# An antibody Fv against a helix and loop surface of HU

A lysine stood out at this site on the bacterial DNA-binding protein HU. It sat in a helix just past a short loop, where acidic side chains and a tyrosine from the starting antibody gathered around it. All structures and effects described here were predictions from a structural model, plausible but never verified by measurement.

Target sequence: MREAKEVVGKTELAVALVDTLGVTKKDATEVINAVFGHISREAAGGKKVRIHGFGTFQVKHKEARIARNPMTGAEVNVPAKDVLVFKASNMSPGLNSTGRHISTEEFL

Starting Fv: VH: EVQLQQSGAELVKAGASVKLSCPASGLSFTYPNAHWVKQRPEQGLEWIGRIHSTYGITKFDPKFQGKATITADTSSNTAYLQLSSLTSEDTAVYYCARSRELILHYWGQGTTLTVSS VL: DIQMTQSSSSFSVSLGDRVTITCKATEDLDGEVAWYQQKPGSAPRLLISGASTLETGVPSRFSGSGSGKDYTLSITSLQTEDVATYYCQQIYGEPLTFGGGTKLEIK

Here is the predicted structure of the unmutated complex.
Amino acid sequence: MREAKEVVGKTELAVALVDTLGVTKKDATEVINAVFGHISREAAGGKKVRIHGFGTFQVKHKEARIARNPMTGAEVNVPAKDVLVFKASNMSPGLNSTGRHISTEEFL
Amino acid sequence: EVQLQQSGAELVKAGASVKLSCPASGLSFTYPNAHWVKQRPEQGLEWIGRIHSTYGITKFDPKFQGKATITADTSSNTAYLQLSSLTSEDTAVYYCARSRELILHYWGQGTTLTVSS
Amino acid sequence: DIQMTQSSSSFSVSLGDRVTITCKATEDLDGEVAWYQQKPGSAPRLLISGASTLETGVPSRFSGSGSGKDYTLSITSLQTEDVATYYCQQIYGEPLTFGGGTKLEIK
């Protein structure tokens, strides 16, 4: 049995899918890459990517601004940038603020 | 205690088919894959293939495509290996094994198959 | 297909030795390697999974290490019951290939 990790990354997600989907770690990794690659591409193209019961991905444009270094008080230019953001739905898996637990089976 | 009690030794004529069985007892559903492994006399281990009991998905080493068929009966927790068109190359010990995360945790005792001319 | 090569087919060893068995893959396995011990007339026995995780009930003199394409099984202070053939297996992608085996023999 593999040891649990404090941080779950792509590798650990792939391993978790091996028995539940009847695949190898290699195949599971390819699927994870494909899903998140498509999410990134559609969001970068200006679309929202909504996963029902989980949340919405989108790219937001952040305008250039002037900020101050908190240690020196000096002005710092923060350039404009595009940022991938995610907003969880109230129905996402896990315990929500209302105490209702949304199981993985309800999500899927 | 987990036990994989493989079927007994087989002596079979070339050209025939054989079906080996591997009933499992004491094994939880968290071990969904059954595997078959070949070992010719004084040789190494060769992975033949696996079946995922929940989905019925099978995977094989290409060397055994057309030679081997793997099935399972979930009600009896038994995996089967069928070998067709037997030749002397098929004379070997055949092991079944059960896996979690494809790690072969539990092994049967092996079934000796002898193919006669 | 991913091939697994164990470079030595046999080692002559003495009791108490430190023994290191290597296995090389044709592609990066991301740690998806298991090691098995097989004694004559018996089925293989799992020793190590995930390249380095010791299976319950396996003596602590066994250890595994490696990453990428290169993996090792080590035995410290070799005992008589450790005389066996050792196989690596990759489980990263099908077919789930074994190495050719390394037999330990007492000098």
């Amino acid at each position: 049995m593999r040891e649990a990790k404090e941080v779950v990354g792509k590798t650990e997600l792939a391993v978790a899918l091996v028995d539940t989907l009847g695949v190898t770690k290699k195949d599971a990794t390819e699927v994870i890459n494909a899903v998140f690659g498509h999410i990134s591409r559609e969001a970068a193209g200006g679309k929202k990517v909504r996963i029902h019961g989980f949340g919405t991905f989108q790219v937001k444009h952040k305008e250039a601004r002037i900020a101050r270094n908190p240690m020196t008080g000096a002005e710092v230019n923060v350039p404009a940038k595009d940022v991938l953001v995610f907003k969880a739905s109230n129905m996402s898996p896990g315990l929500n603020s209302t105490g209702r637990h949304i199981s993985t089976e309800e999500f899927l | 205690e987990v036990q994989l009690q493989q079927s007994g030794a087989e002596l079979v004529k070339a050209g025939a088919s054989v079906k080996l069985s591997c009933p499992a007892s004491g094994l939880s559903f968290t071990y969904p894959n059954a595997h078959w492994v070949k070992q010719r006399p004084e040789q190494g281990l060769e992975w033949i293939g696996r079946i995922h009991s929940t989905y019925g998905i099978t995977k094989f080493d290409p060397k055994f495509q057309g030679k081997a068929t793997i099935t399972a009966d979930t009600s009896s927790n038994t995996a089967y290996l069928q070998l067709s068109s037997l030749t002397s190359e098929d004379t070997a010990v055949y092991y079944c094994a059960r896996s979690r995360e494809l790690i072969l945790h539990y092994w049967g005792q092996g079934t000796t198959l002898t193919v006669s001319s | 297909d991913i091939q697994m090569t164990q470079s030595s087919s046999s080692f002559s060893v003495s009791l108490g030795d430190r023994v290191t068995i290597t296995c090389k893959a044709t592609e990066d396995l991301d740690g998806e390697v298991a090691w098995y011990q097989q004694k004559p007339g018996s089925a293989p026995r799992l020793l190590i999974s995930g390249a380095s995780t010791l299976e319950t009930g396996v003596p602590s003199r066994f250890s595994g290490s490696g990453s990428g394409k290169d993996y090792t099984l080590s035995i410290t202070s070799l005992q008589t019951e450790d005389v066996a053939t050792y196989y690596c297996q990759q489980i990263y992608g099908e077919p789930l290939t074994f190495g050719g085996g390394t037999k330990l023999e007492i000098k």

Binder residues carry H: or L: for the heavy or light chain, and target residues have no prefix. Numbering runs sequentially along each chain. Each design was compared with the parent sequence, the best so far, and its swaps were kept only if it did better.

## Where CDR-H3 and the light chain met the target

The first design combined H:L102->M, L:E32->D, L:E94->A and L:L96->I, and was predicted to bind far worse. In the parent sequence, H:L102 lay against V18 and T24, L:E94 rested on T24, and L:L96 grazed it. L:E32 formed salt bridges with R2 and the central lysine, K25, which a shorter aspartate might struggle to reach. The variant could not be placed reliably, so its own contacts were unknown.

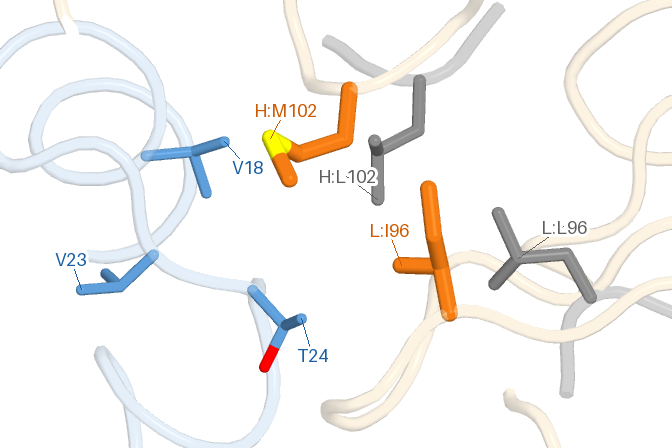
H:L102->M and L:L96->I beside V18, V23 and T24, with old side chains gray, new ones orange and target residues blue. Throughout, dashed lines are the polar contacts of just the one model drawn; some don't hold up in repeat predictions, and the text doesn't count them.

With H:H52->T, H:Y55->S, H:I103->V and L:Y92->I, the binder was expected to hold the target far less strongly. H:H52 and H:Y55 had hydrogen-bonded to the backbone of D19 and T20 respectively, L:Y92 had lain across K25 and K26, and H:I103 had no lasting contact. No dependable pose emerged, perhaps because both chains were disturbed at once.

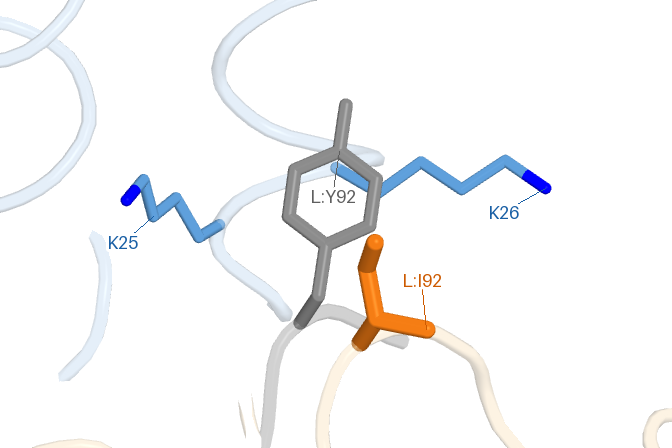
L:Y92->I beside K25 and K26.

The computed outcome of H:Y55->L, H:E101->F, L:Y92->F and L:E94->K was a greatly destabilized complex, with no settled arrangement. Phenylalanine could not reproduce the salt bridge from H:E101 to R2. Lysine at L:94 might have suited the nearby D27, but any such benefit failed to rescue the set.

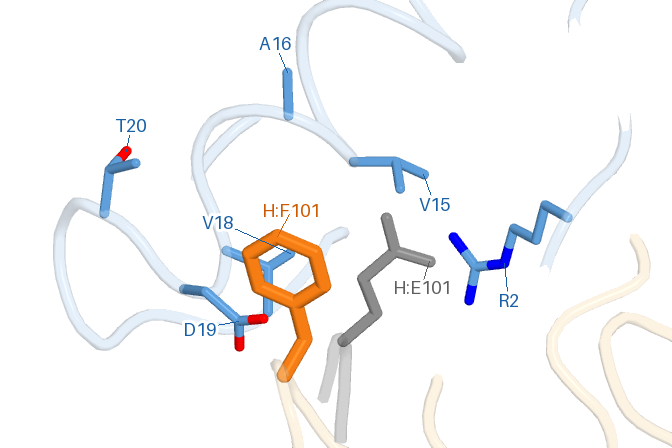
H:E101->F laid onto the parent pose, near R2, V15, V18 and D19.

Pairing H:E101->H with L:E32->W gave a predicted regression from the parent sequence. Both glutamates had paired with R2, and L:E32 also with K25. The new pose was uncertain, but the loss of negative charge facing these basic residues was a likely cause.

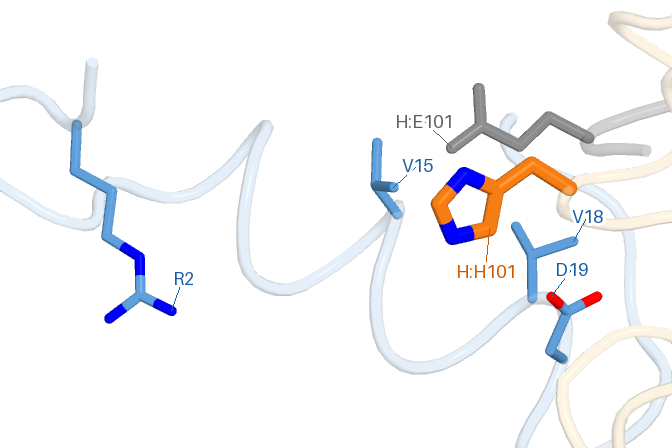
H:E101->H among R2, V15, V18 and D19.

For the H:Y55->N, H:R100->L, H:E101->R and L:D30->N design, the modelled interface bound worse. H:R101 kept the contact with V15 and the backbone hydrogen bond to D19, but lost the R2 salt bridge. Neutral L:N30 only brushed T11 and K25, where aspartate had bonded to both. H:N55 found the L21 backbone, and H:100 stayed marginal. Lost charge pairing again seemed the simplest explanation.

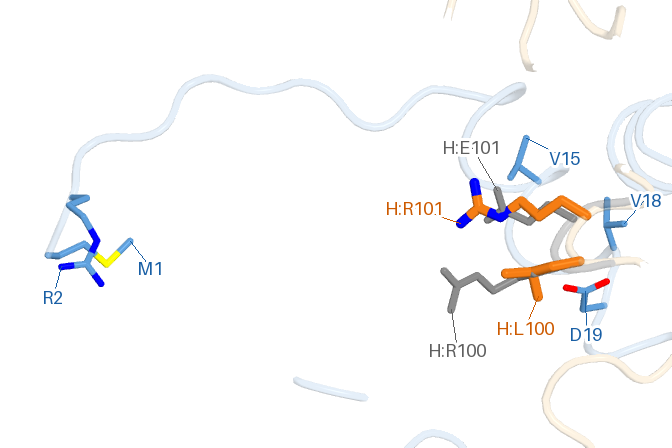
H:E101->R and H:R100->L near M1, R2, V15 and D19.

## The rim of the interface

Edited by H:Y55->D and L:Y92->D, the Fv was predicted to bind much less strongly. The tyrosines had covered L21 and the K25–K26 pair respectively, and the variant had no trustworthy placement. An acid near lysines can look attractive, but aspartate offers little surface to their long aliphatic stems.

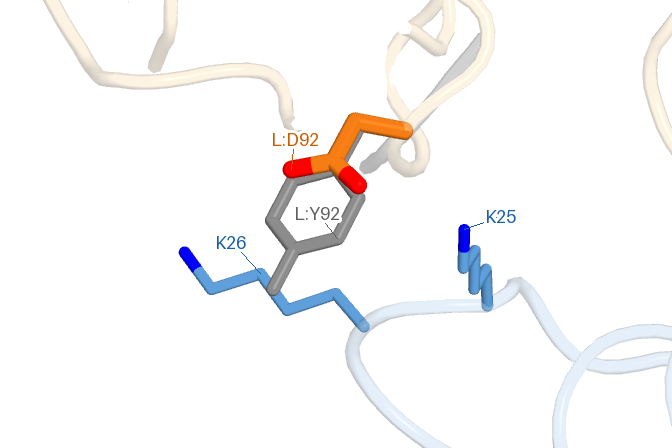
L:Y92->D laid onto the parent pose beside K25 and K26.

Together, H:S53->A, H:G56->H, H:L104->F and L:I91->L destabilized the modelled complex. None of the original residues had touched the target steadily, and the new pose was unresolved, so contacts did not explain the loss.

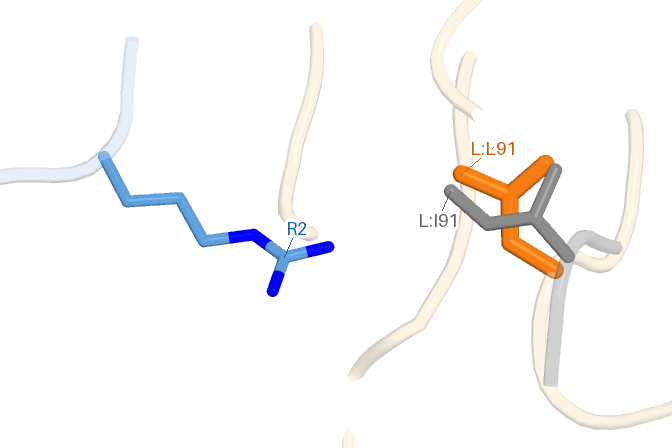
L:I91->L laid onto the parent pose near R2.

The design with L:G31->N and L:E94->D was a predicted improvement, and it became the parent sequence. L:31 made no steady contact before or after. L:D94, like the glutamate, rested on T24 near the like-charged D27. Elsewhere, H:Y55 lost its hydrogen bond to T20 and H:E101 its contact with V15. Nothing in these contacts accounted for the gain.

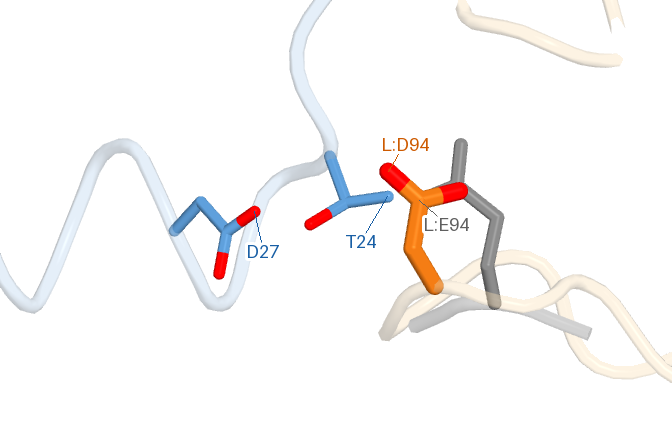
L:E94->D beside T24 and D27.

For the H:G56->H and H:R100->Y variant, computed binding was worse. H:56 still had no steady partner, and H:100 still only skimmed D19. The cause was not visible in the contacts, although replacing a glycine can strain a loop.

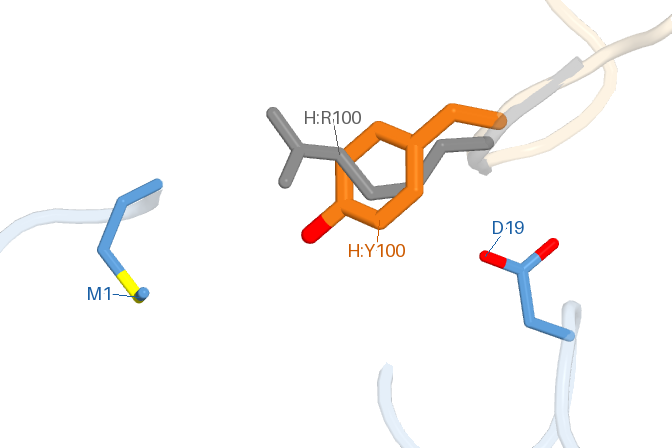
H:R100->Y near M1 and D19.

## The heavy chain along V18 to T24

With H:R50->V, H:Y55->V, H:E101->Y and L:D30->S, binding was expected to be far weaker. H:R50 had hydrogen-bonded to the G22 backbone and L:D30 had formed a salt bridge with K25, roles that valine and serine could not fill. H:E101 had bonded to D19 through its backbone, while H:Y55 only grazed T20. The variant found no convincing pose.

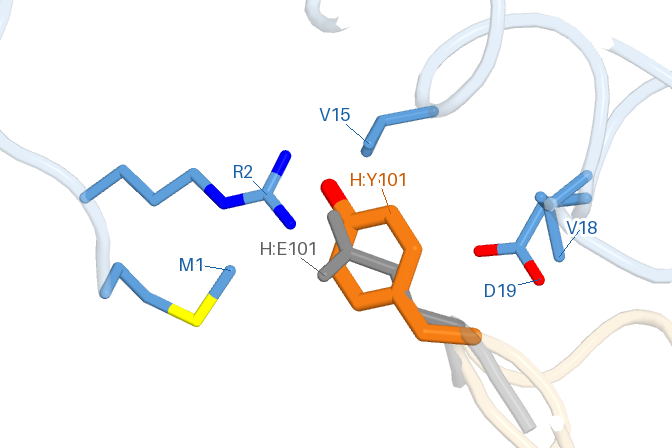
H:E101->Y among M1, R2, V15, V18 and D19.

The predicted outcome of H:Y55->S and H:L102->G was a more stable complex, and both swaps were carried forward. Serine gave up a faint touch on T20. Glycine merely brushed V18 and D19, where leucine had pressed on V18 and T24, but neighboring H:E101 regained V15. A smaller, more flexible residue may have let CDR-H3 settle better, though neither swap was tested alone.

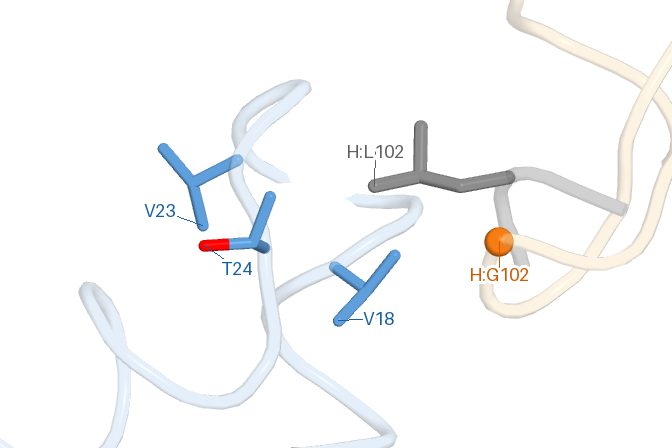
H:L102->G beside V18, V23 and T24.

Combining H:H52->R with L:Y92->T produced a large computed regression. The histidine had hydrogen-bonded to the backbone of D19 and T20 while nestling against L21 and G22, a fit that a long arginine would probably miss. The tyrosine had covered K25 and K26, with its backbone bonded to T24 and K26. No reliable structure showed which loss mattered more.

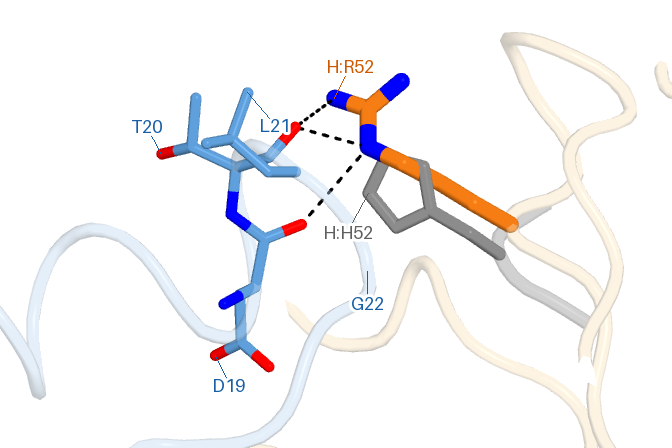
H:H52->R beside D19, T20, L21 and G22.

## CDR-L3 and the stretch from G22 to D27

For H:R100->S, H:H105->F, L:Y92->L and L:G93->I, the interface was predicted to bind far worse. Apart from L:Y92, these residues had made only glancing contacts: H:R100 with M1 and D19, H:H105 with M1, and L:G93 with T24 and K26. Isoleucine may have crowded CDR-L3, but the pose was too uncertain to tell.

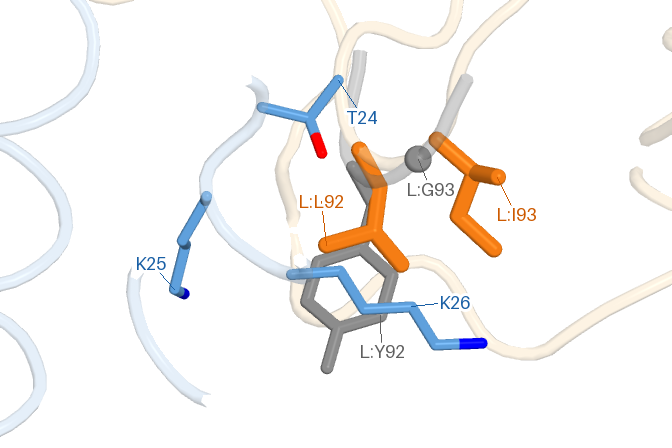
L:Y92->L and L:G93->I near T24, K25 and K26.

Given H:N33->F and L:Y92->L, the Fv was expected to bind less strongly. Leucine preserved the tyrosine's contacts, including the backbone hydrogen bonds. Phenylalanine pressed on V18, D19 and G22, which asparagine had only skimmed, yet H:R50 lost its bond to G22 and H:H52 its bond to T20. H:E101 also came near the like-charged D19. The added bulk may have displaced useful polar contacts.

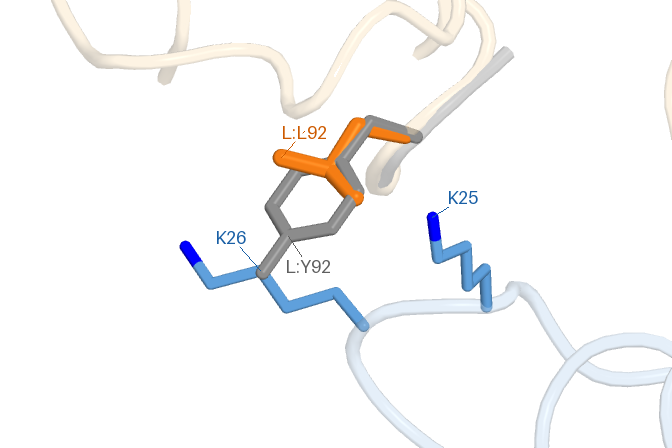
L:Y92->L against K25 and K26.

The swaps L:G93->K and L:D94->S strongly destabilized the modelled complex and left its geometry undetermined. They replaced a glycine bordering T24 and K26 and an aspartate resting on T24. Removing the acid near D27 looked helpful on paper, but lysine may have distorted the loop or repelled K26.

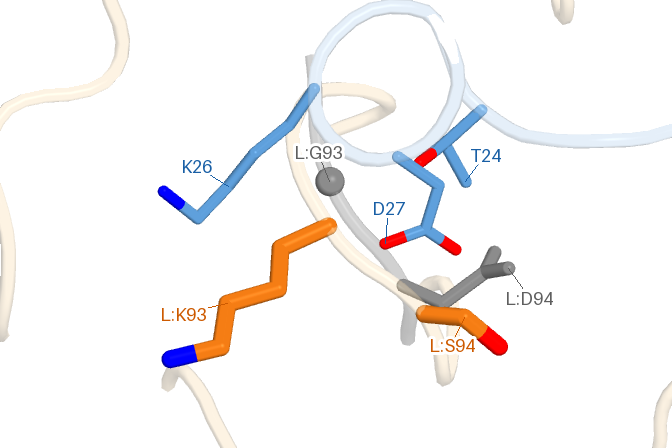
L:D94->S and L:G93->K near T24, K26 and D27.

The L:D94->Y and L:L96->V design was a steep predicted regression from the parent sequence. Both original residues had met T24, the leucine only lightly, and no credible pose remained. Since L:G93 was intact here, the result hinted that L:94 itself preferred an acid, despite D27.

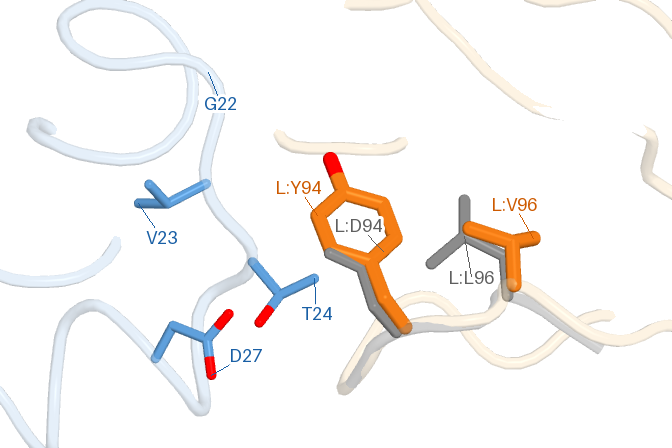
L:D94->Y and L:L96->V near G22, V23, T24 and D27.

For H:E101->T with L:Y92->W, the computed interface bound worse. Tryptophan kept the tyrosine's contacts, whereas threonine lay against V18 and gave up the glutamate's hold on R2, V15 and D19. H:R100 gained a salt bridge with D19, but H:P32 left D19 and H:H52 lost its bond to T20. These changes pointed toward the heavy-chain swap without isolating it.

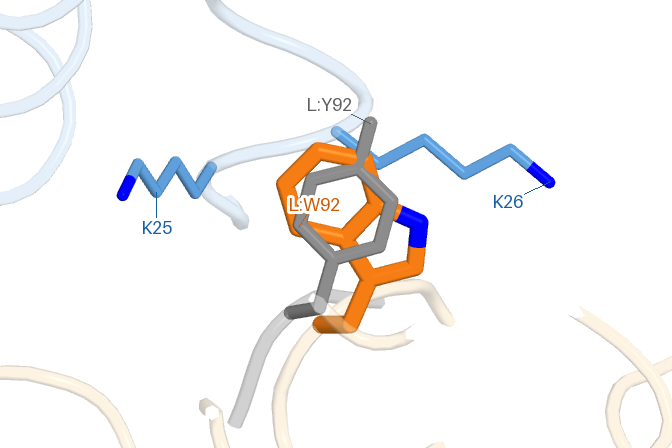
L:Y92->W against K25 and K26.

With H:F29->L, H:I57->Y, L:I91->N and L:L96->Y, the binder was predicted to bind more strongly, and all four swaps were kept. H:Y57 lay against G22, where isoleucine had made no steady contact; a glycine exposes backbone that a flat ring can cover. H:29 still had no steady partner, and L:91 and L:96 remained marginal. H:H52 gained packing against T20 and H:R100 against M1, although H:E101 drew near the acidic D19. Closer packing plausibly helped, but the credit belonged to the set.

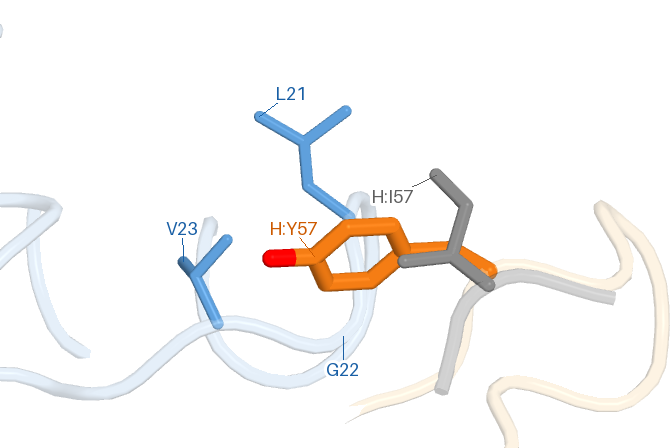
H:I57->Y beside L21, G22 and V23.

## What this surface of HU wanted

That last design was the best overall. It was predicted to bind far better than the start, with moderate confidence in the modelled interface. It carried H:F29->L, H:Y55->S, H:I57->Y, H:L102->G, L:G31->N, L:I91->N, L:E94->D and L:L96->Y.

Final Fv: VH: EVQLQQSGAELVKAGASVKLSCPASGLSLTYPNAHWVKQRPEQGLEWIGRIHSTSGYTKFDPKFQGKATITADTSSNTAYLQLSSLTSEDTAVYYCARSREGILHYWGQGTTLTVSS VL: DIQMTQSSSSFSVSLGDRVTITCKATEDLDNEVAWYQQKPGSAPRLLISGASTLETGVPSRFSGSGSGKDYTLSITSLQTEDVATYYCQQNYGDPYTFGGGTKLEIK

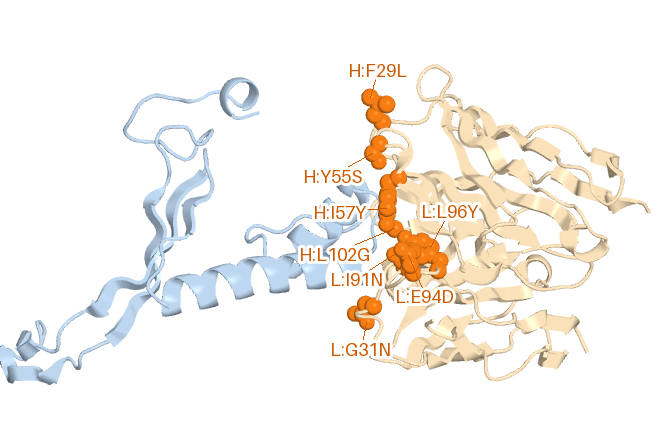
The whole final complex, with the target pale blue, the binder pale orange and side chains that differ from the start as orange spheres.

Because swaps always came in groups, preferences at single positions remained inferences. The predictions favored acids facing the target's basic residues: H:E101 at R2, L:E32 at R2 and K25, L:D30 at K25, and the unvaried L:E27 at K26. Along the backbone from D19 to G22, they favored hydrogen bonds from H:H52 and H:R50, with a ring at H:57 and room for small residues at H:55 and H:102. In CDR-L3, they favored L:Y92 across the lysine stems, glycine at L:93 and aspartate at L:94 against T24.

They argued against removing the acids that faced R2 and K25, replacing H:H52, or adding bulk at H:33, H:56 or L:93. Nor did they reward any design that gave up the acid at L:94, even though doing so removed a like charge beside D27.